Interviewer: A tryptophan on a strand marks this site on RNA 2',3'-cyclic phosphodiesterase from Methylophilaceae.

The target is: MQIKNSSVARVFFALWPEALARRALHTLTMEYQSRCEARAMGADTLHMTLLFLGEIERACLPRLIQTADKVSAPAFGFILERLSFWQHNRIAYAAPLEKIPALCQLVTALQQELIAAGFWFDNHEFNPHVTLLRRVGHVLESQAITPIMWWVDSFVLVESVMTDRGVHYQILQKWPLSPMIAQC

The starting minibinder is: MIDLDDEEADSELESLFERRAKEKGYSEGEVYLIFDGPNPKLHDKRYEALAEIFEQVKAEFYAR

Computed backbone of the complex, before any changes:
């Protein structure tokens, strides 16, 4: 493990897509980039943020990880069904059409454990999305897409690292979710 | 200015916005919501003010 000189780490919890979902998201990204002027997010940066923490002291990372160790939630699948656009920040994103109970359960469990351990985060409504394009030059109408299947069997803690060449993501820890158990 | 790709430009914009917002007492989470979340200004005057800071920062950044 490399030890960084900075005393703080900028961190968030996320779902990181597995190979099939990542490929489908990247294909969608490139399709829409060809149709508008925009910055395409790289395939290896595609993710759904669960909870943004911002800068925390690196000395607190072990306690943060131990707190997240307590999260227990089932693995689940869901689909991304819409491509949508936010005008104020010019972001095009993929999102589910309906609420996903298992995803909401995971986010709630994570939030509850972090609050109990004394971690601070902004208590804003969870808006599940995957950012695909930034600086989109034209308003895009929300539209249906060919559904993208995403099997979720883990969540991650990620550090965003500022470099001369932009922001890079480093996965600090990964937690498995409980497999579904067939009962007879 | 390093002209390697647009990712570096977005990082510089985010950093400038974050610094300006922090000077006004906004948290990193609030900045993140503006930068990568739904438009809050229809429902919250605090976020309307932050969104205006973002517009100012964008105008300054892209005027270069």
């Amino acid at each position: 493990m490399q030890i960084k000189n900075s005393s703080v780490a900028r961190v968030f919890f996320a779902l990181w897509p597995e190979a099939l979902a990542r490929r489908a998201l990247h294909t969608l990204t490139m399709e829409y980039q060809s149709r508008c002027e925009a910055r395409a997010m790289g395939a290896d940066t595609l993710h759904m943020t669960l909870l943004f923490l911002g800068e925390i002291e690196r000395a607190c990372l072990p306690r943060l990880i131990q707190t997240a160790d307590k999260v227990s939630a089932p693995a689940f699948g869901f689909i991304l069904e819409r491509l949508s656009f936010w005008q104020h920040n010019r972001i095009a994103y993929a999102a589910p059409l309906e609420k996903i109970p298992a995803l909401c359960q995971l986010v709630t469990a994570l939030q509850q454990e972090l609050i109990a351990a004394g971690f601070w985060f902004d208590n804003h409504e969870f808006n599940p999305h995957v950012t695909l394009l930034r600086r989109v030059g034209h308003v895009l109408e929300s539209q249906a897409i060919t559904p993208i299947m995403w099997w979720v069997d883990s969540f991650v803690l990620v550090e965003s690292v500022m470099t001369d060449r932009g922001v890079h993501y480093q996965i600090l820890q990964k937690w498995p979710l409980s497999p579904m158990i067939a009962q007879c | 200015m390093i002209d390697l790709d647009d990712e570096e430009a977005d990082s510089e914009l985010e950093s400038l916005f974050e610094r300006r917002a922090k000077e006004k007492g906004y948290s990193e989470g609030e900045v993140y919501l503006i930068f990568d979340g739904p438009n809050p200004k229809l429902h919250d005057k605090r976020y309307e003010a932050l969104a205006e800071i973002f517009e100012q920062v964008k105008a300054e950044f892209y005027a270069r």

What surrounds that tryptophan?

Designer: Around the target's Trp86, the site includes His88, Asn89 and several arginines. Structures and outcomes here are computed, with each effect judged from a modelled interface rather than measured.

Interviewer: What about Glu7Tyr with Phe35Asp? The binder's Glu7 rests against target Arg39, while Phe35 lies against Arg134 and bonds to Asn89 through its backbone.

Designer: Predicted affinity is far lower, with no reliable pose. Losing the ring against Arg134 may hurt, but either change could be responsible.

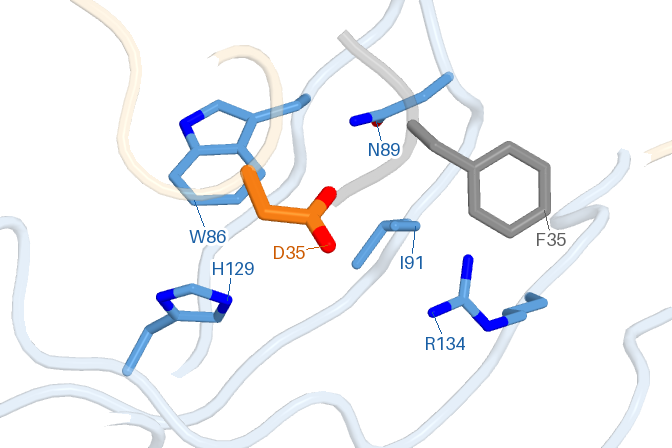
Phe35Asp on the earlier pose near Asn89 and Arg134, with the old side chain gray, the new orange and target residues blue. In every panel, a dashed line is a polar contact in that particular model; the description keeps to bonds found in a majority of the models.

Interviewer: And Glu7Gln, Asp10Ala and Phe35Tyr? Asp10, on the first helix, forms salt bridges with the target's Arg39 and Arg135.

Designer: That is a far poorer predicted binder, without a dependable placement. Removing acids beside arginines is a plausible cause, though the added hydroxyl might also matter.

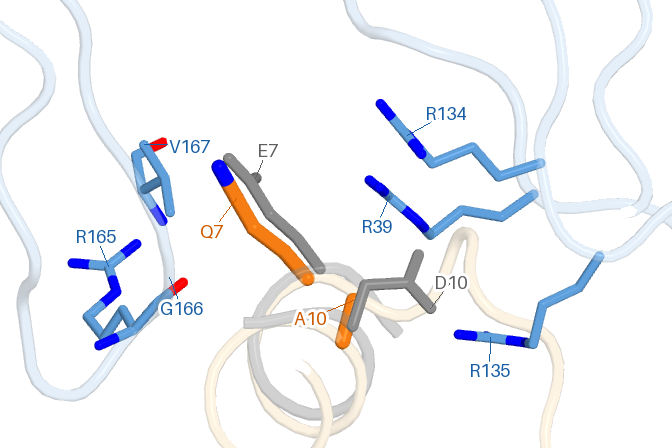
Glu7Gln and Asp10Ala on the earlier pose near Arg39, Arg134 and Arg135.

Interviewer: Asp6Ser? That aspartate touches the target's Arg39 and pairs with Arg135.

Designer: Predicted affinity is higher, making this the best design so far. Serine only grazes Arg39, but binder Ser11 now meets Met162, and Glu28 reaches Arg10 and Phe52. A smaller, neutral residue may let the binder settle differently.

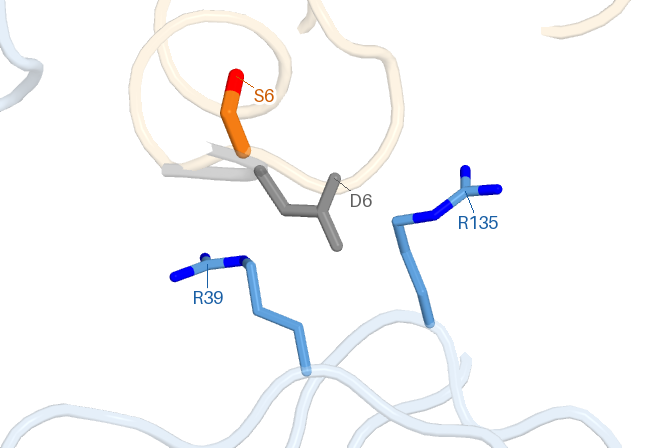
Asp6Ser beside Arg39 and Arg135.

Interviewer: Glu30Lys, Tyr32His and Ile34Lys, on the second helix? Glu30 sits near the target's like-charged Asp122, Tyr32 bonds to Thr49 and touches Phe52, and Ile34's backbone bonds to His88 and Asn89.

Designer: Predicted affinity falls sharply, and the pose is uncertain. Extra lysines may suit an arginine-rich site badly, but no change is isolated.

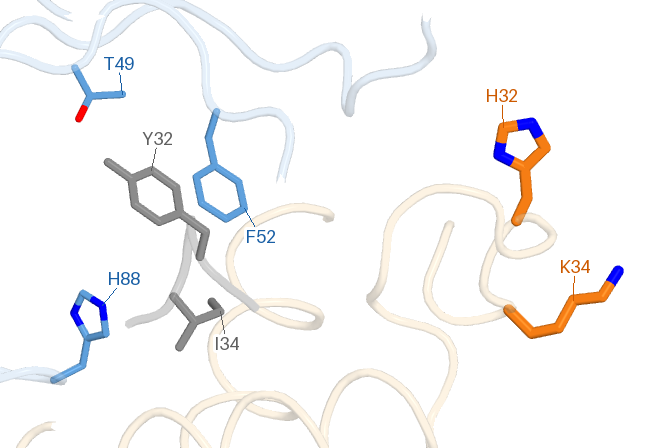
Tyr32His and Ile34Lys on the earlier pose near Thr49, Phe52 and His88.

Interviewer: Suppose Glu30Asp shortens that acid, alongside Phe54Asn? Phe54, on the third helix, leans on target Asn89.

Designer: The result is a much poorer predicted binder. Asp30 gains a hydrogen bond to His124, but Asn54 makes no lasting contact, and binder Lys58 lets go of His88. The ring may hold that helix in place.

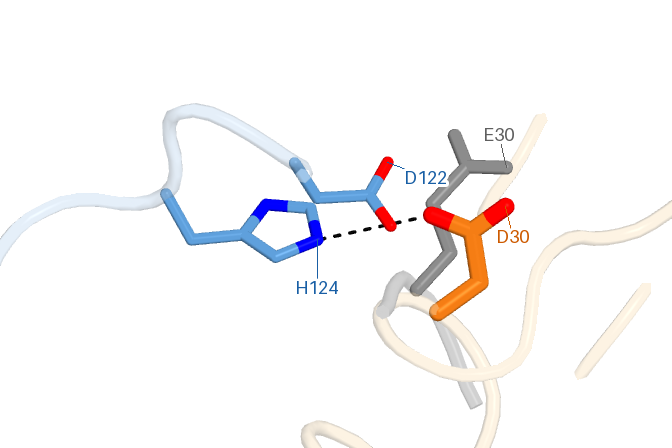
Glu30Asp near Asp122 and His124.

Interviewer: Ser15Ile with Gly37Tyr? Ser15 has no regular partner, and Gly37's loop backbone bonds to the target's His88 and Asn89.

Designer: Predicted affinity is much lower, with no convincing pose. A ring may crowd that loop, although Ile15 could contribute.

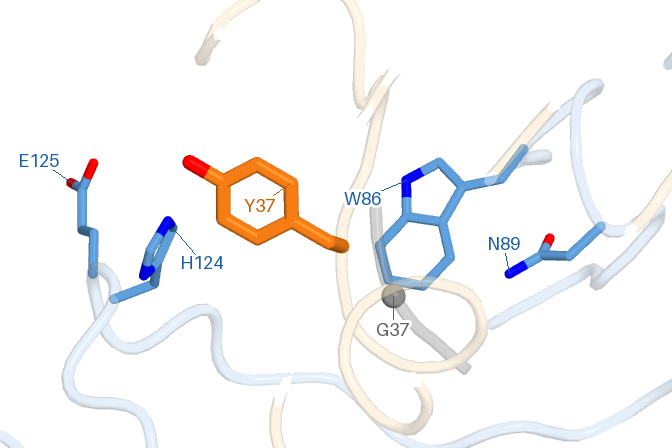
Gly37Tyr on the earlier pose near Trp86 and Asn89.

Interviewer: How about Leu4Asn, Glu28Arg and Phe54Leu? Leu4's backbone bonds to target Arg135, Glu28 pairs with Arg10 and bonds to Glu55's backbone, and Phe54 touches Asn89.

Designer: They give a far poorer predicted binder that finds no clear position. Arg28 could repel Arg10, and Phe54's ring is gone again.

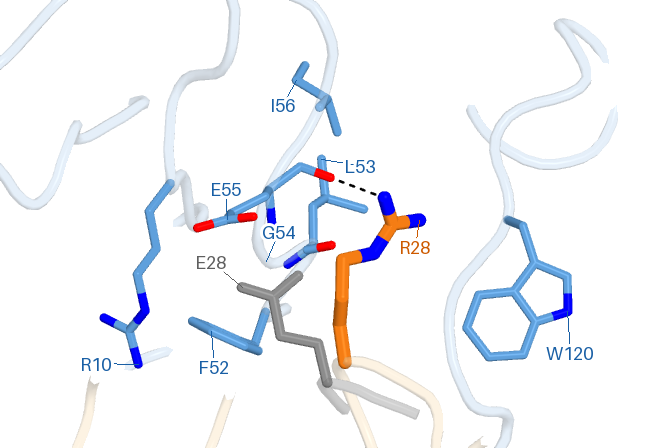
Glu28Arg on the earlier pose near Arg10, Phe52 and Glu55.

Interviewer: Glu28Gln, Glu30Asp and Tyr32His together? Both glutamates lie near target acids, Glu55 and Asp122 respectively, and Tyr32 contacts Thr49 and Phe52.

Designer: This is a better predicted binder and becomes the best design so far. Gln28 gives up Arg10 but keeps the bond to Glu55's backbone, probably with less repulsion. Binder Glu18 now pairs with Arg10, Asp30 and Tyr47 bond to His124, and His32 keeps only Phe52. The credit cannot be divided.

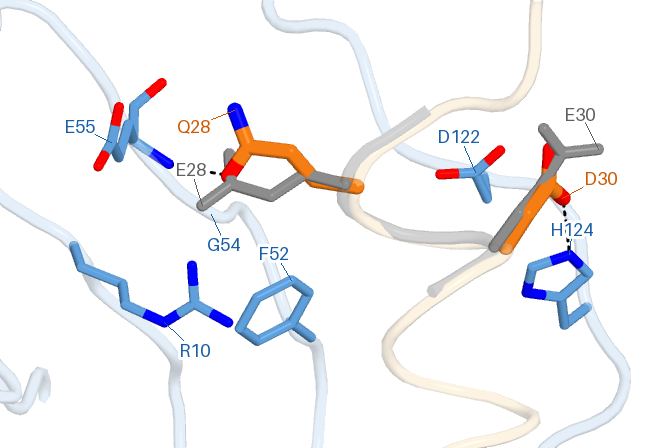
Glu28Gln and Glu30Asp near Arg10, Glu55, Asp122 and His124.

Interviewer: Glu7Leu with Leu33Glu? Glu7 now touches the target's Arg39 and Gly166 and bonds to Val167's backbone, while Leu33 rests on His124.

Designer: Predicted affinity is lower. Leu7 merely brushes its neighbours, and though Glu33 still meets His124, binder Tyr47 loses its bond there. The missing hydrogen bonds may explain it.

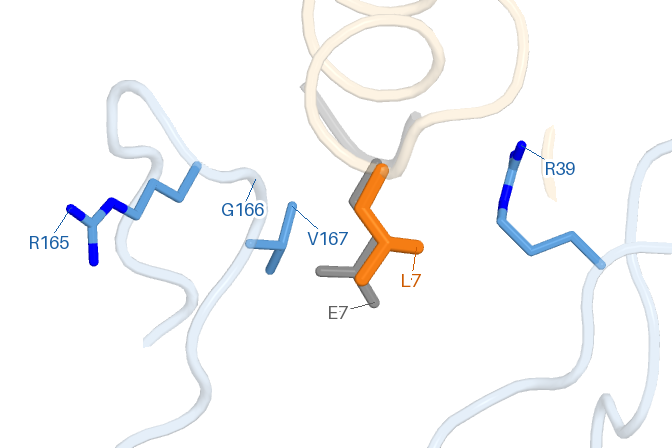
Glu7Leu near Arg39, Gly166 and Val167.

Interviewer: Gly37Gln and Tyr62Arg? Gly37 holds the target's His88 and Asn89, and Tyr62 lies against Arg135 and bonds to it.

Designer: A far poorer predicted binder results, with no trustworthy pose. Loop crowding and placing arginine against arginine are both plausible causes.

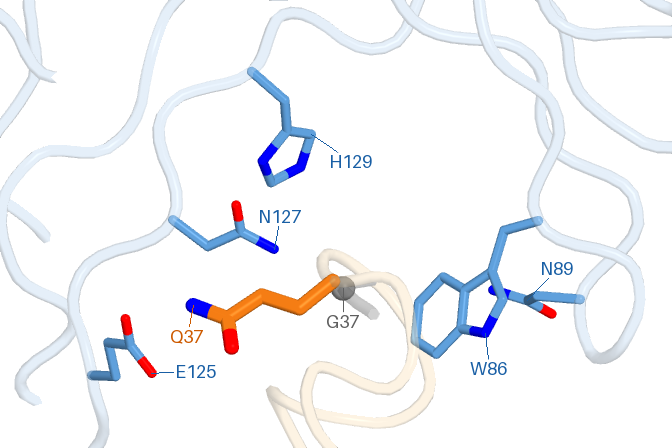
Gly37Gln on the earlier pose near Trp86, Asn89 and Asn127.

Interviewer: What about Gly37Ser alone, at those same backbone bonds?

Designer: Even that leaves predicted affinity far lower and the pose unresolved. The loop probably needs glycine's lack of bulk or its unusual backbone angles, which also fits the tyrosine and glutamine designs.

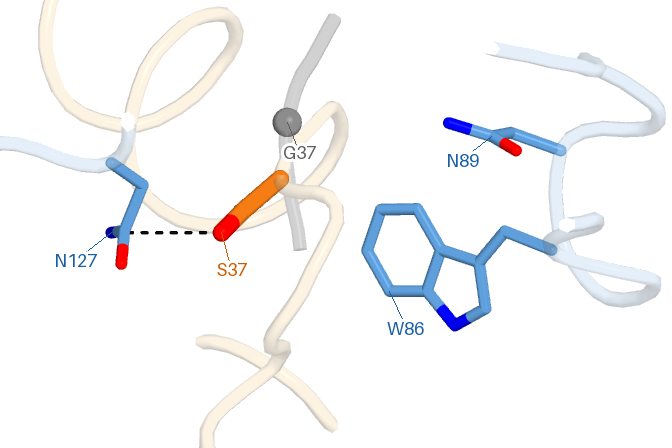
Gly37Ser on the earlier pose near Trp86, Asn89 and Asn127.

Interviewer: Gln28Glu, His32Asn and Asn39Ser? These residues touch the target's Glu55, Phe52 and His88, respectively.

Designer: The design is a poorer predicted binder. Asn32 still meets Phe52 and Ser39 bonds to His88, but Glu28 restores a like charge beside Glu55. That may contribute, as may the first helix's lost links to Arg39, Val167 and Arg10.

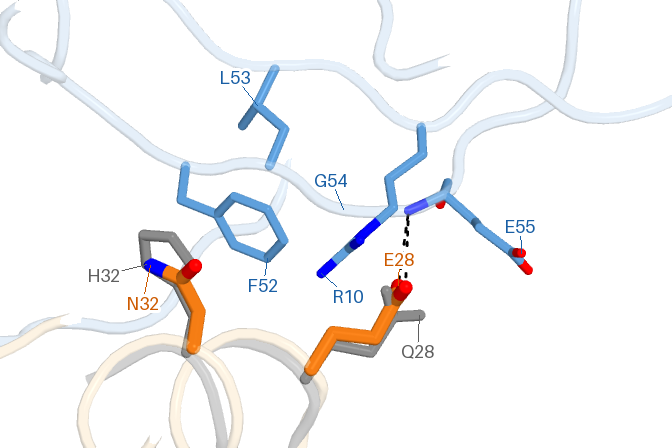
Gln28Glu and His32Asn near Arg10, Phe52 and Glu55.

Interviewer: Asp5Glu, Glu8Asp and Phe54Leu? Asp5 contacts the target's Arg39 and Arg135, Glu8 has no consistent partner, and Phe54 lies against His88 and Asn89.

Designer: Predicted affinity drops a long way. Asp8 gains bonds to the backbone of Arg165 and Gly166, but Glu5 loses the salt bridge to Arg135. Leu54 disengages and binder Lys58 releases His88, as with Asn54, again suggesting that the ring supports the third helix.

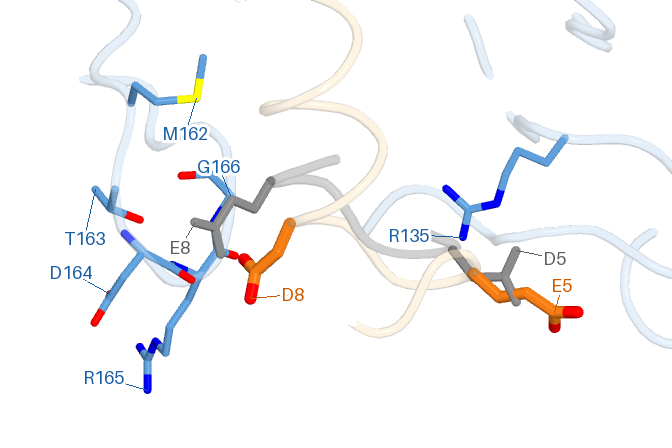
Glu8Asp and Asp5Glu near Arg135, Arg165 and Gly166.

Interviewer: Glu7Lys with Asp36Asn? Glu7 contacts the target's Arg39, Gly166 and Val167, while Asp36 pairs with Arg134 and bonds through its backbone to His129.

Designer: Predicted affinity is higher, so both carry into the best design so far. Lys7 leaves Arg39 but keeps Gly166 and Val167. Asn36 keeps His129 and trades the salt bridge for a hydrogen bond. The contacts don't explain the gain, but evidently neither position requires an acid.

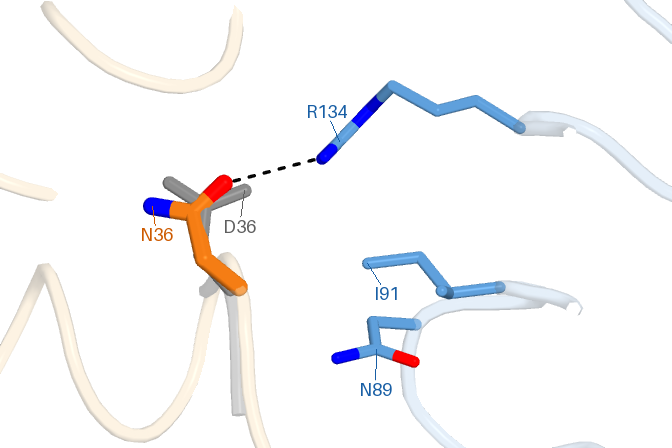
Asp36Asn near Asn89, Ile91 and Arg134.

Interviewer: Glu14Lys, Tyr47Arg and Glu55Asn? Glu14 pairs with target Arg10, Tyr47 bonds to His124, and the binder's Glu55 just skims His88.

Designer: This is a much poorer predicted binder, lacking a settled pose. Reversing the charge facing Arg10 is a likely contributor, though not isolated.

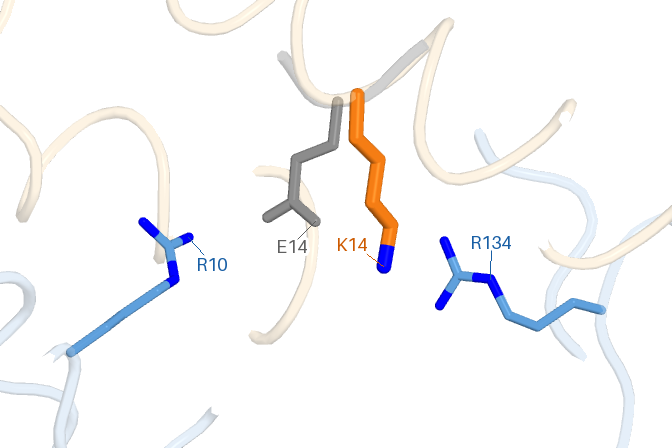
Glu14Lys on the earlier pose near Arg10 and Arg134.

Interviewer: Asp10Leu and His32Leu? Asp10 now bridges the target's Arg39, Arg134 and Arg135, and His32 touches Phe52.

Designer: Predicted affinity is far lower, and no credible pose emerges. Like alanine earlier, leucine cannot balance those arginines, though neither was tried alone.

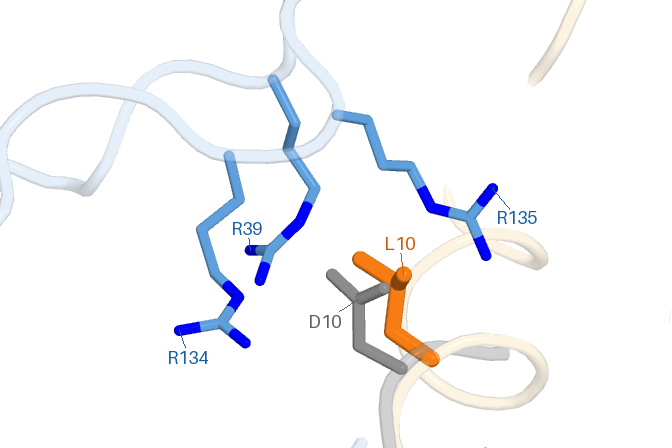
Asp10Leu on the earlier pose near Arg39, Arg134 and Arg135.

Interviewer: And Ser27His? This loop serine touches the target's Trp120 and bonds to Asp122.

Designer: It makes a poorer predicted binder. Histidine keeps Trp120 but loses Asp122, as does the backbone of binder Gly29. A small hydroxyl probably fits this approach to the second helix better.

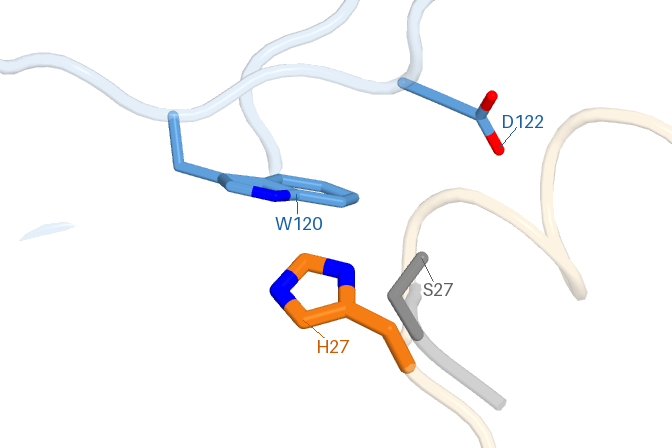
Ser27His beside Trp120 and Asp122.

Interviewer: Which design comes out best overall?

Designer: The one carrying Asp6Ser, Glu7Lys, Glu28Gln, Glu30Asp, Tyr32His and Asp36Asn. It is a far better predicted binder than the start, with a confidently modelled interface.

Its sequence is: MIDLDSKEADSELESLFERRAKEKGYSQGDVHLIFNGPNPKLHDKRYEALAEIFEQVKAEFYAR

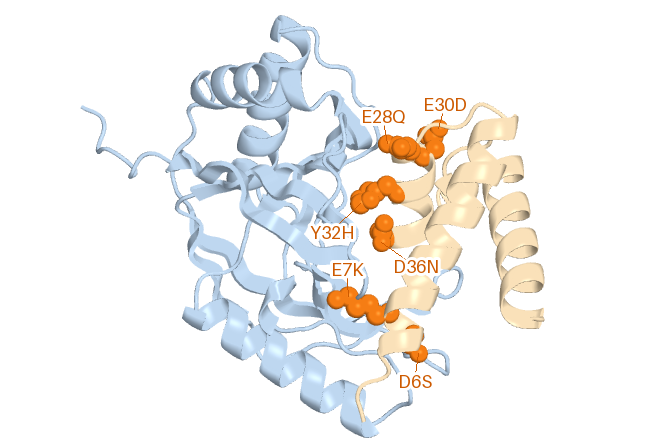
The final complex, target pale blue and binder pale orange, with changed side chains as orange spheres.

Interviewer: What does this target want from a binder?

Designer: The predictions favor backbone bonds from binder residues 34 to 37 to the target's His88, Asn89 and His129, with glycine at 37 and Pro38 against Trp86. They favor Ser27 beside Asp122 and, from single changes too, serine over aspartate at 6.

Combined changes give more tentative support for acids at binder positions 10 and 14 facing the arginines, phenylalanines at 35 and 54, a neutral amide at 28, and a long hydrogen-bonding side chain at 7. Avoid enlarging Gly37 or Ser27, and be wary of losing Phe54's ring or setting positive charges directly against the target's Arg10 and Arg135.